Interviewer: The target is a DUF7793 domain-containing protein from Arthrobacter: MSDQFTAHRTDHVLYLHWARGAEITLPLAVEAARILEGLAGGEILPLIVVMGGIDGVAIRARMGMNAYRGFARVALVGDGPVDEVLAGFAHASATSTHYFTSESQALAWIRDSGDDSEESAA

The starting nanobody, numbered sequentially along its chain, is: QVQLVESGGGLVQPGGSLRLSCAASGFDPGEYTISAMGWFRQAPGQGLEAVAAISSSGSSTYYADSVKGRFTISRDNSKNTLYLQMNSLRAEDTAVYYCAAAYTPRRNPTDYINYWGQGTLVTVSS

Co-folded model of the target and the binder:
Amino acid sequence: MSDQFTAHRTDHVLYLHWARGAEITLPLAVEAARILEGLAGGEILPLIVVMGGIDGVAIRARMGMNAYRGFARVALVGDGPVDEVLAGFAHASATSTHYFTSESQALAWIRDSGDDSEESAA
Amino acid sequence: QVQLVESGGGLVQPGGSLRLSCAASGFDPGEYTISAMGWFRQAPGQGLEAVAAISSSGSSTYYADSVKGRFTISRDNSKNTLYLQMNSLRAEDTAVYYCAAAYTPRRNPTDYINYWGQGTLVTVSS
Repeated sequence: MSDQFTAHRTDHVLYLHWARGAEITLPLAVEAARILEGLAGGEILPLIVVMGGIDGVAIRARMGMNAYRGFARVALVGDGPVDEVLAGFAHASATSTHYFTSESQALAWIRDSGDDSEESAA
Repeated sequence: QVQLVESGGGLVQPGGSLRLSCAASGFDPGEYTISAMGWFRQAPGQGLEAVAAISSSGSSTYYADSVKGRFTISRDNSKNTLYLQMNSLRAEDTAVYYCAAAYTPRRNPTDYINYWGQGTLVTVSS
């Protein structure tokens, strides 16, 4: 069942929505990543993750997500102090990852990719 | 090095009270702020549950439905300490309680870092 998350792609941005109360285990994170890779179609795209009041992220899942390099950048979107605490796992991520309180702020940050010094050099 | 150290756990009878503390240390306030903090718990054989959380200012709180009205989260930002007052304790509150905090670098305030304590055991024996 996909009751733990949904995923989609719109306008070259990947979206992942975690179900409320989900605990993100390593197998669940791997499943989500494989679905997102399929949606990306070989492109390296930015990802918006809507946390939605998740209960936690297992240590092994955190390590896997932090080492993963398949996304251009990641915006975490949370609602309230639990999400804010849990978003901190991503500090060690190999991918530029930032936390926002709305999807519109996240999308604005993603679309402001010209301010990323690496991207502007191209 | 950032540390979160929990204290105040122990054995208590049903209906009793405990107060958990979590002291944060080892961070440079010129480079980081402590944002949200929270208490999470894990009972034997069960997953992790968010118990209560509190924003940096204290203006926003979260409580799991199972603890509302019985537990109170608070923080003292002058001491960088998080508290959980647990009243009317029940056997189902038995768990290891973990303190967690989100830190935000001042140079990049959307780049969150979390730290977790080692946990403190609360046992409510009937």

Designer: All structures and binding changes here are computational predictions, not observations.

Interviewer: What do the nanobody substitutions alanine 36 to threonine and asparagine 114 to serine do?

Designer: Ala36 in CDR1 rests against the target's Pro81 and Glu84. Asn114 in CDR3 hydrogen-bonds to the target's Val85 backbone and touches its Gly88. The candidate is predicted to bind worse, so the starting design remains our reference. No reliable pose emerges to show which substitution is responsible.

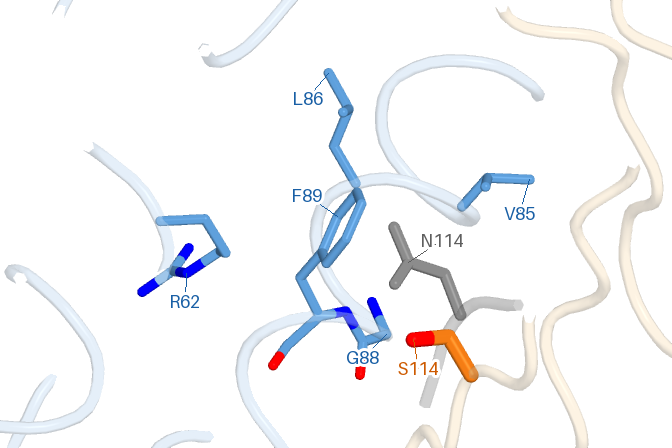
Asparagine 114 to serine, with the old side chain gray, the new one orange, and target residues including Val85 and Gly88 blue. Dashes in these pictures mark polar contacts in a single prediction; the text follows the consensus of the predictions, so the two can differ.

Interviewer: And asparagine 114 to serine alone, at that same contact?

Designer: It comes out far ahead in the prediction and becomes the reference. Ser114 keeps the Val85 bond, adds a backbone-to-backbone hydrogen bond with target Gly88, and meets target Phe89, as does framework Trp116. The smaller side chain probably lets the loop settle closer to the helix. This also implicates Thr36 in the previous result.

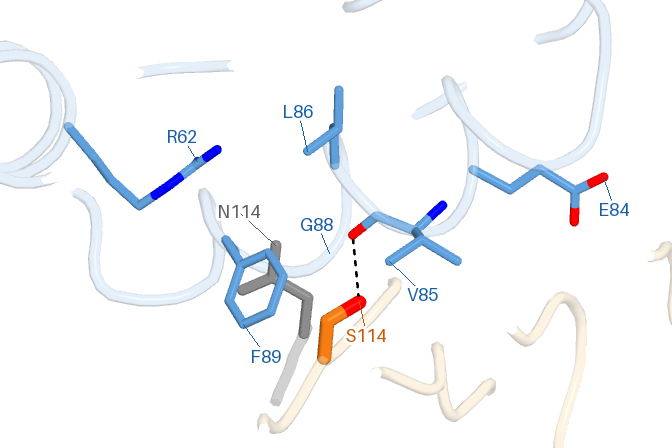
Asparagine 114 to serine, beside target Val85, Gly88 and Phe89.

Interviewer: What about glutamate 31 to isoleucine?

Designer: Glu31 in CDR1 has no consistent contact with the target. Predicted binding is essentially unchanged, and the reference stays. Isoleucine finds no partner either, which may explain the indifference.

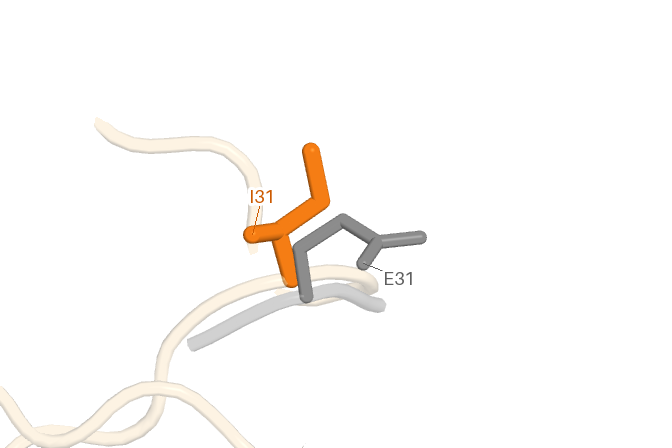
Glutamate 31 to isoleucine, with no target residue close enough to draw.

Interviewer: How does tyrosine 62 to histidine fare with serine 114 to isoleucine?

Designer: Tyr62 in CDR2 lies against target Val82, while Ser114 bonds to the helix backbone. The pair is computed to be strongly unfavorable, with no dependable pose. Branched isoleucine may crowd the helix, though the histidine could also contribute.

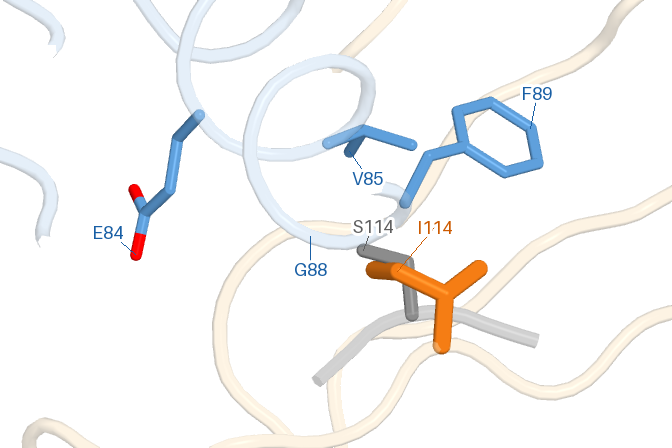
Serine 114 to isoleucine, near target Val85, Gly88 and Phe89.

Interviewer: And isoleucine 54 to methionine with serine 55 to histidine?

Designer: Both original CDR2 residues only graze target Pro81. This candidate comes out behind in the prediction. Met54 remains peripheral, His55 hydrogen-bonds to target Glu84, and the binder's Ala102 reaches target Val85. However, the binder's Tyr112 loses its own bond to Glu84, so the new interaction may displace a more useful one.

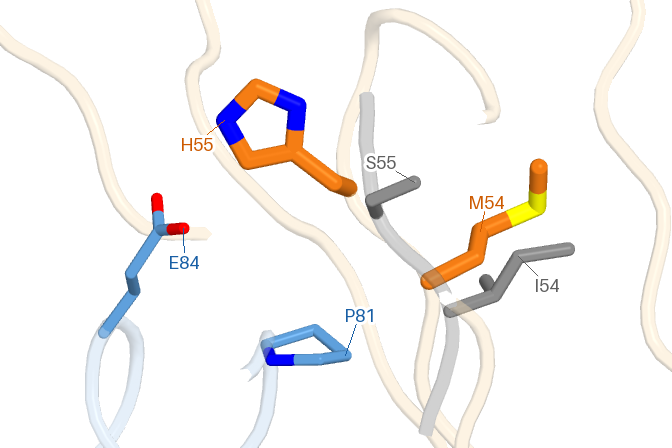
Isoleucine 54 to methionine and serine 55 to histidine, near target Pro81 and Glu84.

Interviewer: What happens with serine 114 to asparagine and tyrosine 115 to phenylalanine?

Designer: Ser114 sits against target Gly88 and Phe89, and its CDR3 neighbor Tyr115 just brushes Phe89. The modelled interface deteriorates sharply. The Gly88 backbone bond and the Phe89 contacts disappear, including that of Trp116, although the binder's Thr110 gains a backbone bond to target His98. Undoing the serine's closer fit could explain this, but Phe115 is not tested separately.

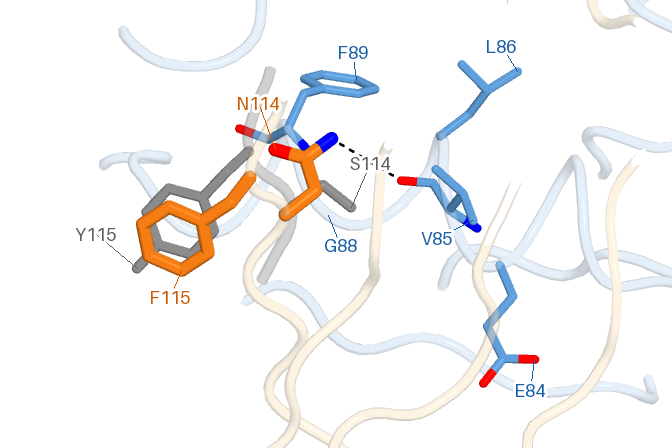
Serine 114 to asparagine and tyrosine 115 to phenylalanine, near target Val85, Gly88 and Phe89.

Interviewer: What does tyrosine 112 to tryptophan do?

Designer: Tyr112 in CDR3 hydrogen-bonds to target Glu84 and nestles against that residue and target Tyr99. The candidate is predicted to bind much worse, and cannot be placed with confidence. Tryptophan lacks the hydroxyl, and its larger ring system probably fits this space poorly.

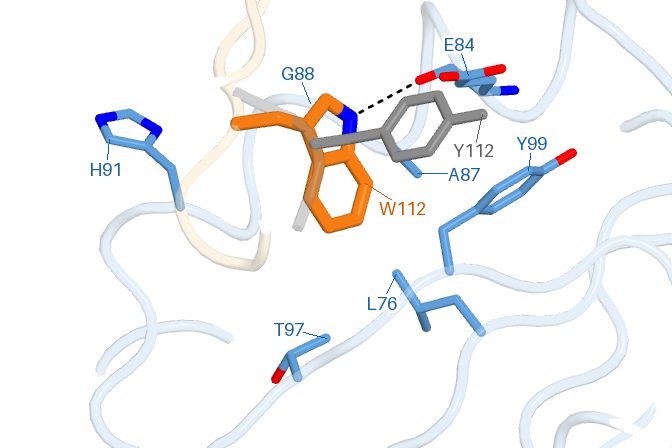
Tyrosine 112 to tryptophan, among target Glu84, His91 and Tyr99.

Interviewer: And serine 114 to tryptophan with tyrosine 115 to serine?

Designer: Ser114 holds the target backbone at Val85 and Gly88, while Tyr115 skims target Phe89. This pair falls far behind in the prediction, leaving no trustworthy pose. Tryptophan seems too bulky for so close an approach, though losing the neighboring ring may matter too.

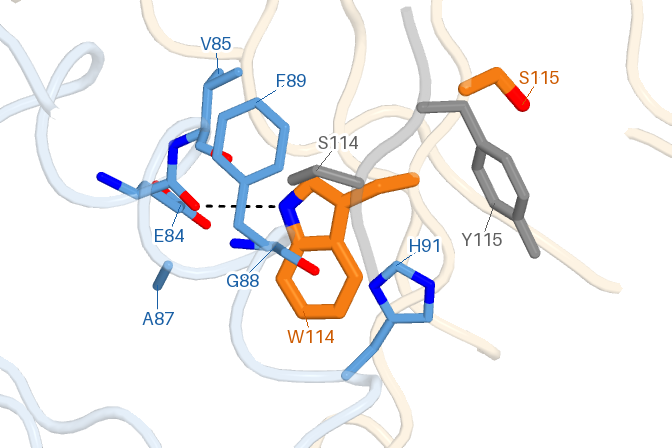
Serine 114 to tryptophan and tyrosine 115 to serine, near target Val85, Gly88 and Phe89.

Interviewer: What about proline 105 to tyrosine with aspartate 111 to tryptophan?

Designer: Both are in CDR3, where Pro105 has no stable target contact and Asp111 hydrogen-bonds to target His91. The modelled interface improves, making this the reference. Tyr105 takes over the His91 bond, Trp111 lies against target His98, and the binder's Ala102 meets target Val85. Together, the aromatics plausibly cover more surface while preserving a polar link.

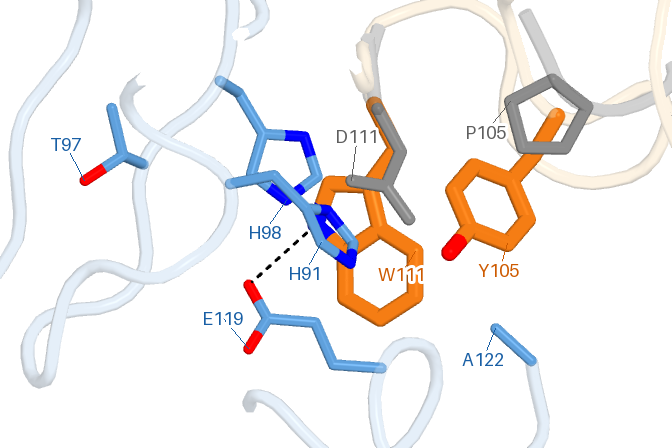
Proline 105 to tyrosine and aspartate 111 to tryptophan, near target His91 and His98.

Interviewer: How about tyrosine 62 to threonine with tyrosine 112 to tryptophan?

Designer: Tyr62 touches the target's Val82, and Tyr112 its Glu84 and Tyr99. Replacing both is computed to be highly unfavorable, and the pose is uncertain. Trp112 alone was already costly, so this says little about Thr62.

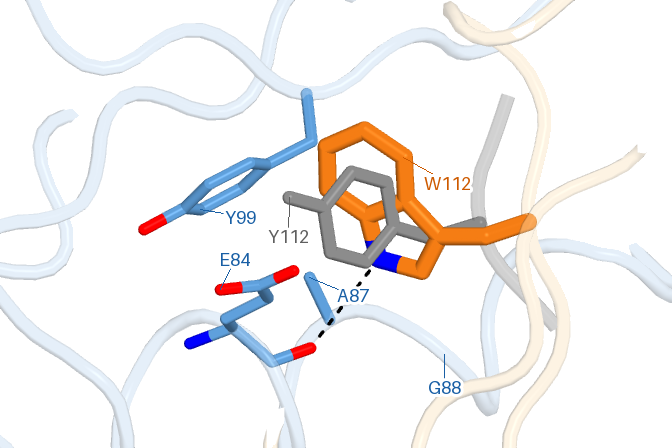
Tyrosine 112 to tryptophan, beside target Glu84 and Tyr99.

Interviewer: And tyrosine 112 to histidine with serine 114 to phenylalanine?

Designer: The originals hydrogen-bond to the target helix at Glu84, Val85 and Gly88. The candidate is predicted to bind far worse, without a reliable pose. Histidine may fall short of Glu84, and phenylalanine may crowd the helix, but their effects cannot be separated.

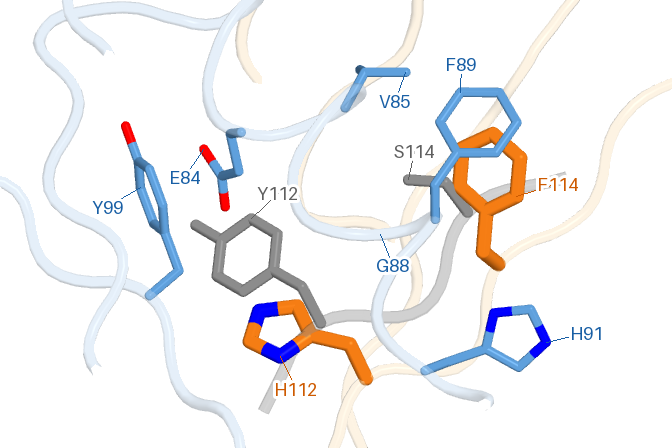
Tyrosine 112 to histidine and serine 114 to phenylalanine, near target Glu84, Gly88 and Phe89.

Interviewer: What follows from alanine 102 to arginine and threonine 110 to tyrosine?

Designer: In CDR3, Ala102 touches target Val85. Thr110 grips a target strand, hydrogen-bonding to His98, pairing backbones with Tyr99 and contacting Phe100. The candidate comes out far behind in the prediction, with no convincing placement. Either larger side chain might obstruct a snug contact.

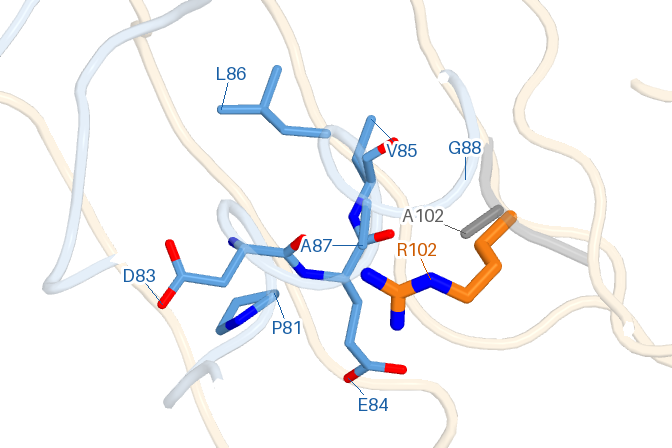
Alanine 102 to arginine, laid onto the earlier design's pose near target Glu84 and Val85.

Interviewer: And tryptophan 111 to histidine with isoleucine 113 to threonine?

Designer: Trp111 leans on target His98, and Ile113, also in CDR3, on target His91. The modelled interface deteriorates. Thr113 retains its contact and the binder's Ala102 gains one with target Glu84, but His111 only skims the target's His91, Thr97 and His98. Reduced nonpolar surface at either position is a plausible cause.

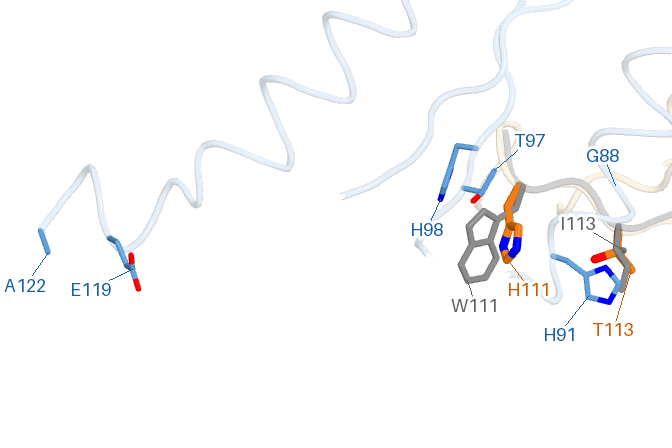
Tryptophan 111 to histidine and isoleucine 113 to threonine, near target His91, Thr97 and His98.

Interviewer: What about alanine 102 to tyrosine with tryptophan 111 to asparagine?

Designer: The old residues contact target Val85 and His98, respectively. This combination is computed to be very unfavorable, and its pose is unresolved. Tyrosine may overfill the alanine's space while asparagine gives up aromatic contact, and either could be responsible.

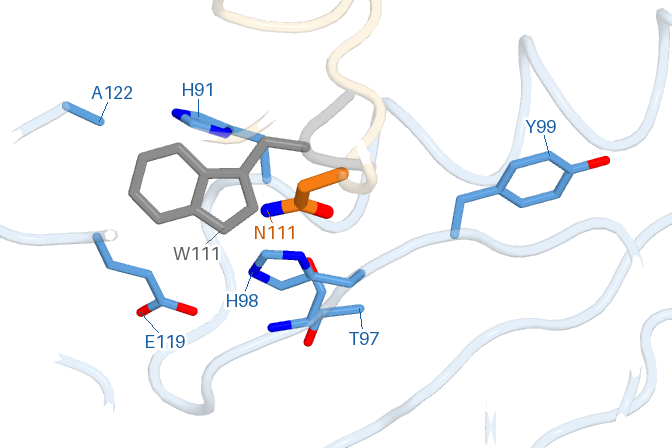
Tryptophan 111 to asparagine, laid onto the earlier design's pose near target His91 and His98.

Interviewer: How do alanine 53 to glycine and arginine 107 to lysine fare?

Designer: Ala53 in CDR2 fits against target Pro81 and Val82, while Arg107 in CDR3 grazes target Ala121. The candidate is predicted to bind worse. Gly53 hardly reaches its partners and Lys107 has no lasting contact, so either loss could count.

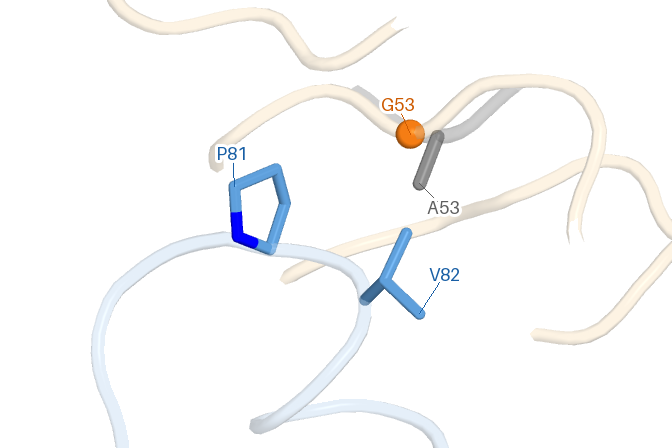
Alanine 53 to glycine, beside target Pro81 and Val82.

Interviewer: And alanine 53 to glycine by itself, at the same Pro81 and Val82 contact?

Designer: It also comes out behind in the prediction. That contact fades, and new hydrogen bonds from Tyr62 to target Asp55 and from Trp111 to target His91 do not compensate. Alanine's methyl probably fills a small nonpolar gap, and glycine may also loosen the backbone.

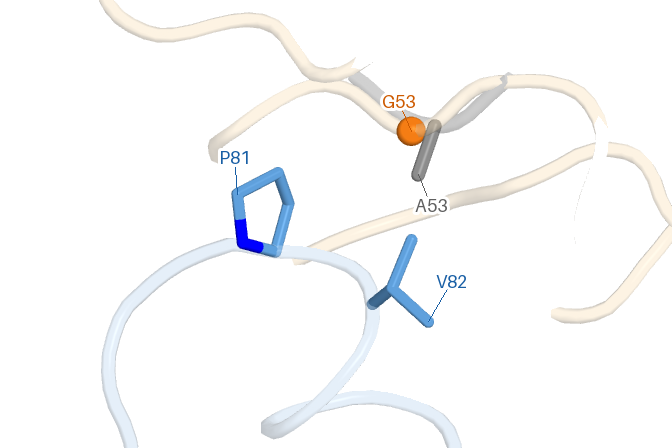
Alanine 53 to glycine, with target Pro81 and Val82.

Interviewer: What does tyrosine 112 to alanine do?

Designer: It removes the side chain that engages target Glu84 and Tyr99. The substitution is computed to be unfavorable. Ala112 merely brushes target Gly88 and His91, although the binder's Ala102 picks up contact with Glu84. Losing both ring and hydrogen bond probably leaves this site underfilled.

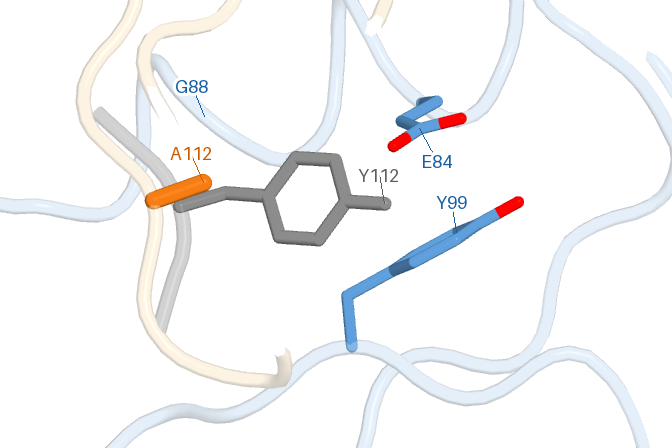
Tyrosine 112 to alanine, near target Glu84, Gly88 and Tyr99.

Interviewer: And glutamate 31 to isoleucine with tyrosine 62 to lysine?

Designer: Glu31 has no regular partner, and Tyr62 rests on target Val82. The candidate is predicted to bind better and becomes the reference. Ile31 now touches target Ala122, Tyr105 meets target Ala121 and Ala122, and Ala102 contacts target Glu84. Lys62 keeps the Val82 contact but sits near the target's similarly charged Arg20. The added packing may help, yet Ile31 alone made no difference earlier, so the contacts do not fully explain the gain.

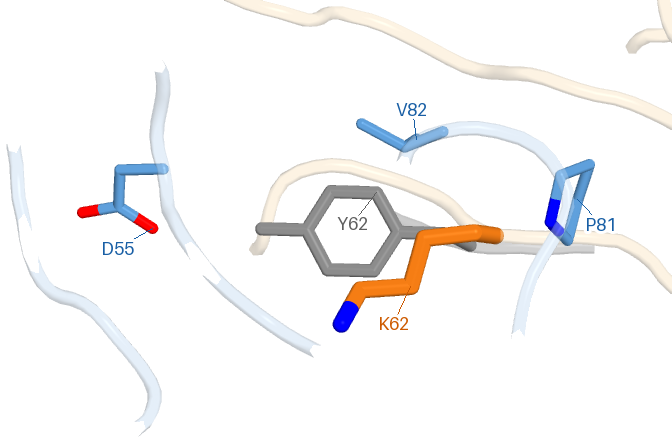
Tyrosine 62 to lysine, near target Asp55, Pro81 and Val82.

Interviewer: Which candidate is best overall?

Designer: That one, which is predicted to bind far better than the start and has a confidently modelled interface. It carries glutamate 31 to isoleucine, tyrosine 62 to lysine, proline 105 to tyrosine, aspartate 111 to tryptophan and asparagine 114 to serine.

Its sequence is: QVQLVESGGGLVQPGGSLRLSCAASGFDPGIYTISAMGWFRQAPGQGLEAVAAISSSGSSTKYADSVKGRFTISRDNSKNTLYLQMNSLRAEDTAVYYCAAAYTYRRNPTWYISYWGQGTLVTVSS

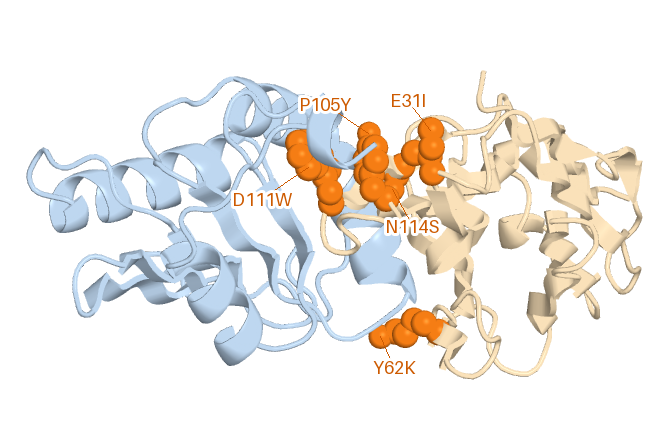
The whole final complex, with the target pale blue, the binder pale orange, and side chains that differ from the start as orange spheres.

Interviewer: What does this target want from a binder?

Designer: The predictions favor a close fit along the target's helical stretch from Pro81 to His91. On the binder, that means a small serine at 114 for backbone hydrogen bonding, tyrosine at 112 for its ring and hydroxyl, and alanines at 36, 53 and probably 102. Framework Phe40 and Trp116 supply nonpolar contact around them.

They also favor the binder's Tyr105 and Trp111 as a pair, covering target His91, His98 and the end of the chain, with Thr110 kept against the strand. Ile31 and Lys62 are likewise supported only together. The predictions argue against bulk at 114, enlarging or stripping the ring at 112, removing the methyl at 53, and adding a hydrogen bond to target Glu84 at the expense of the one from Tyr112.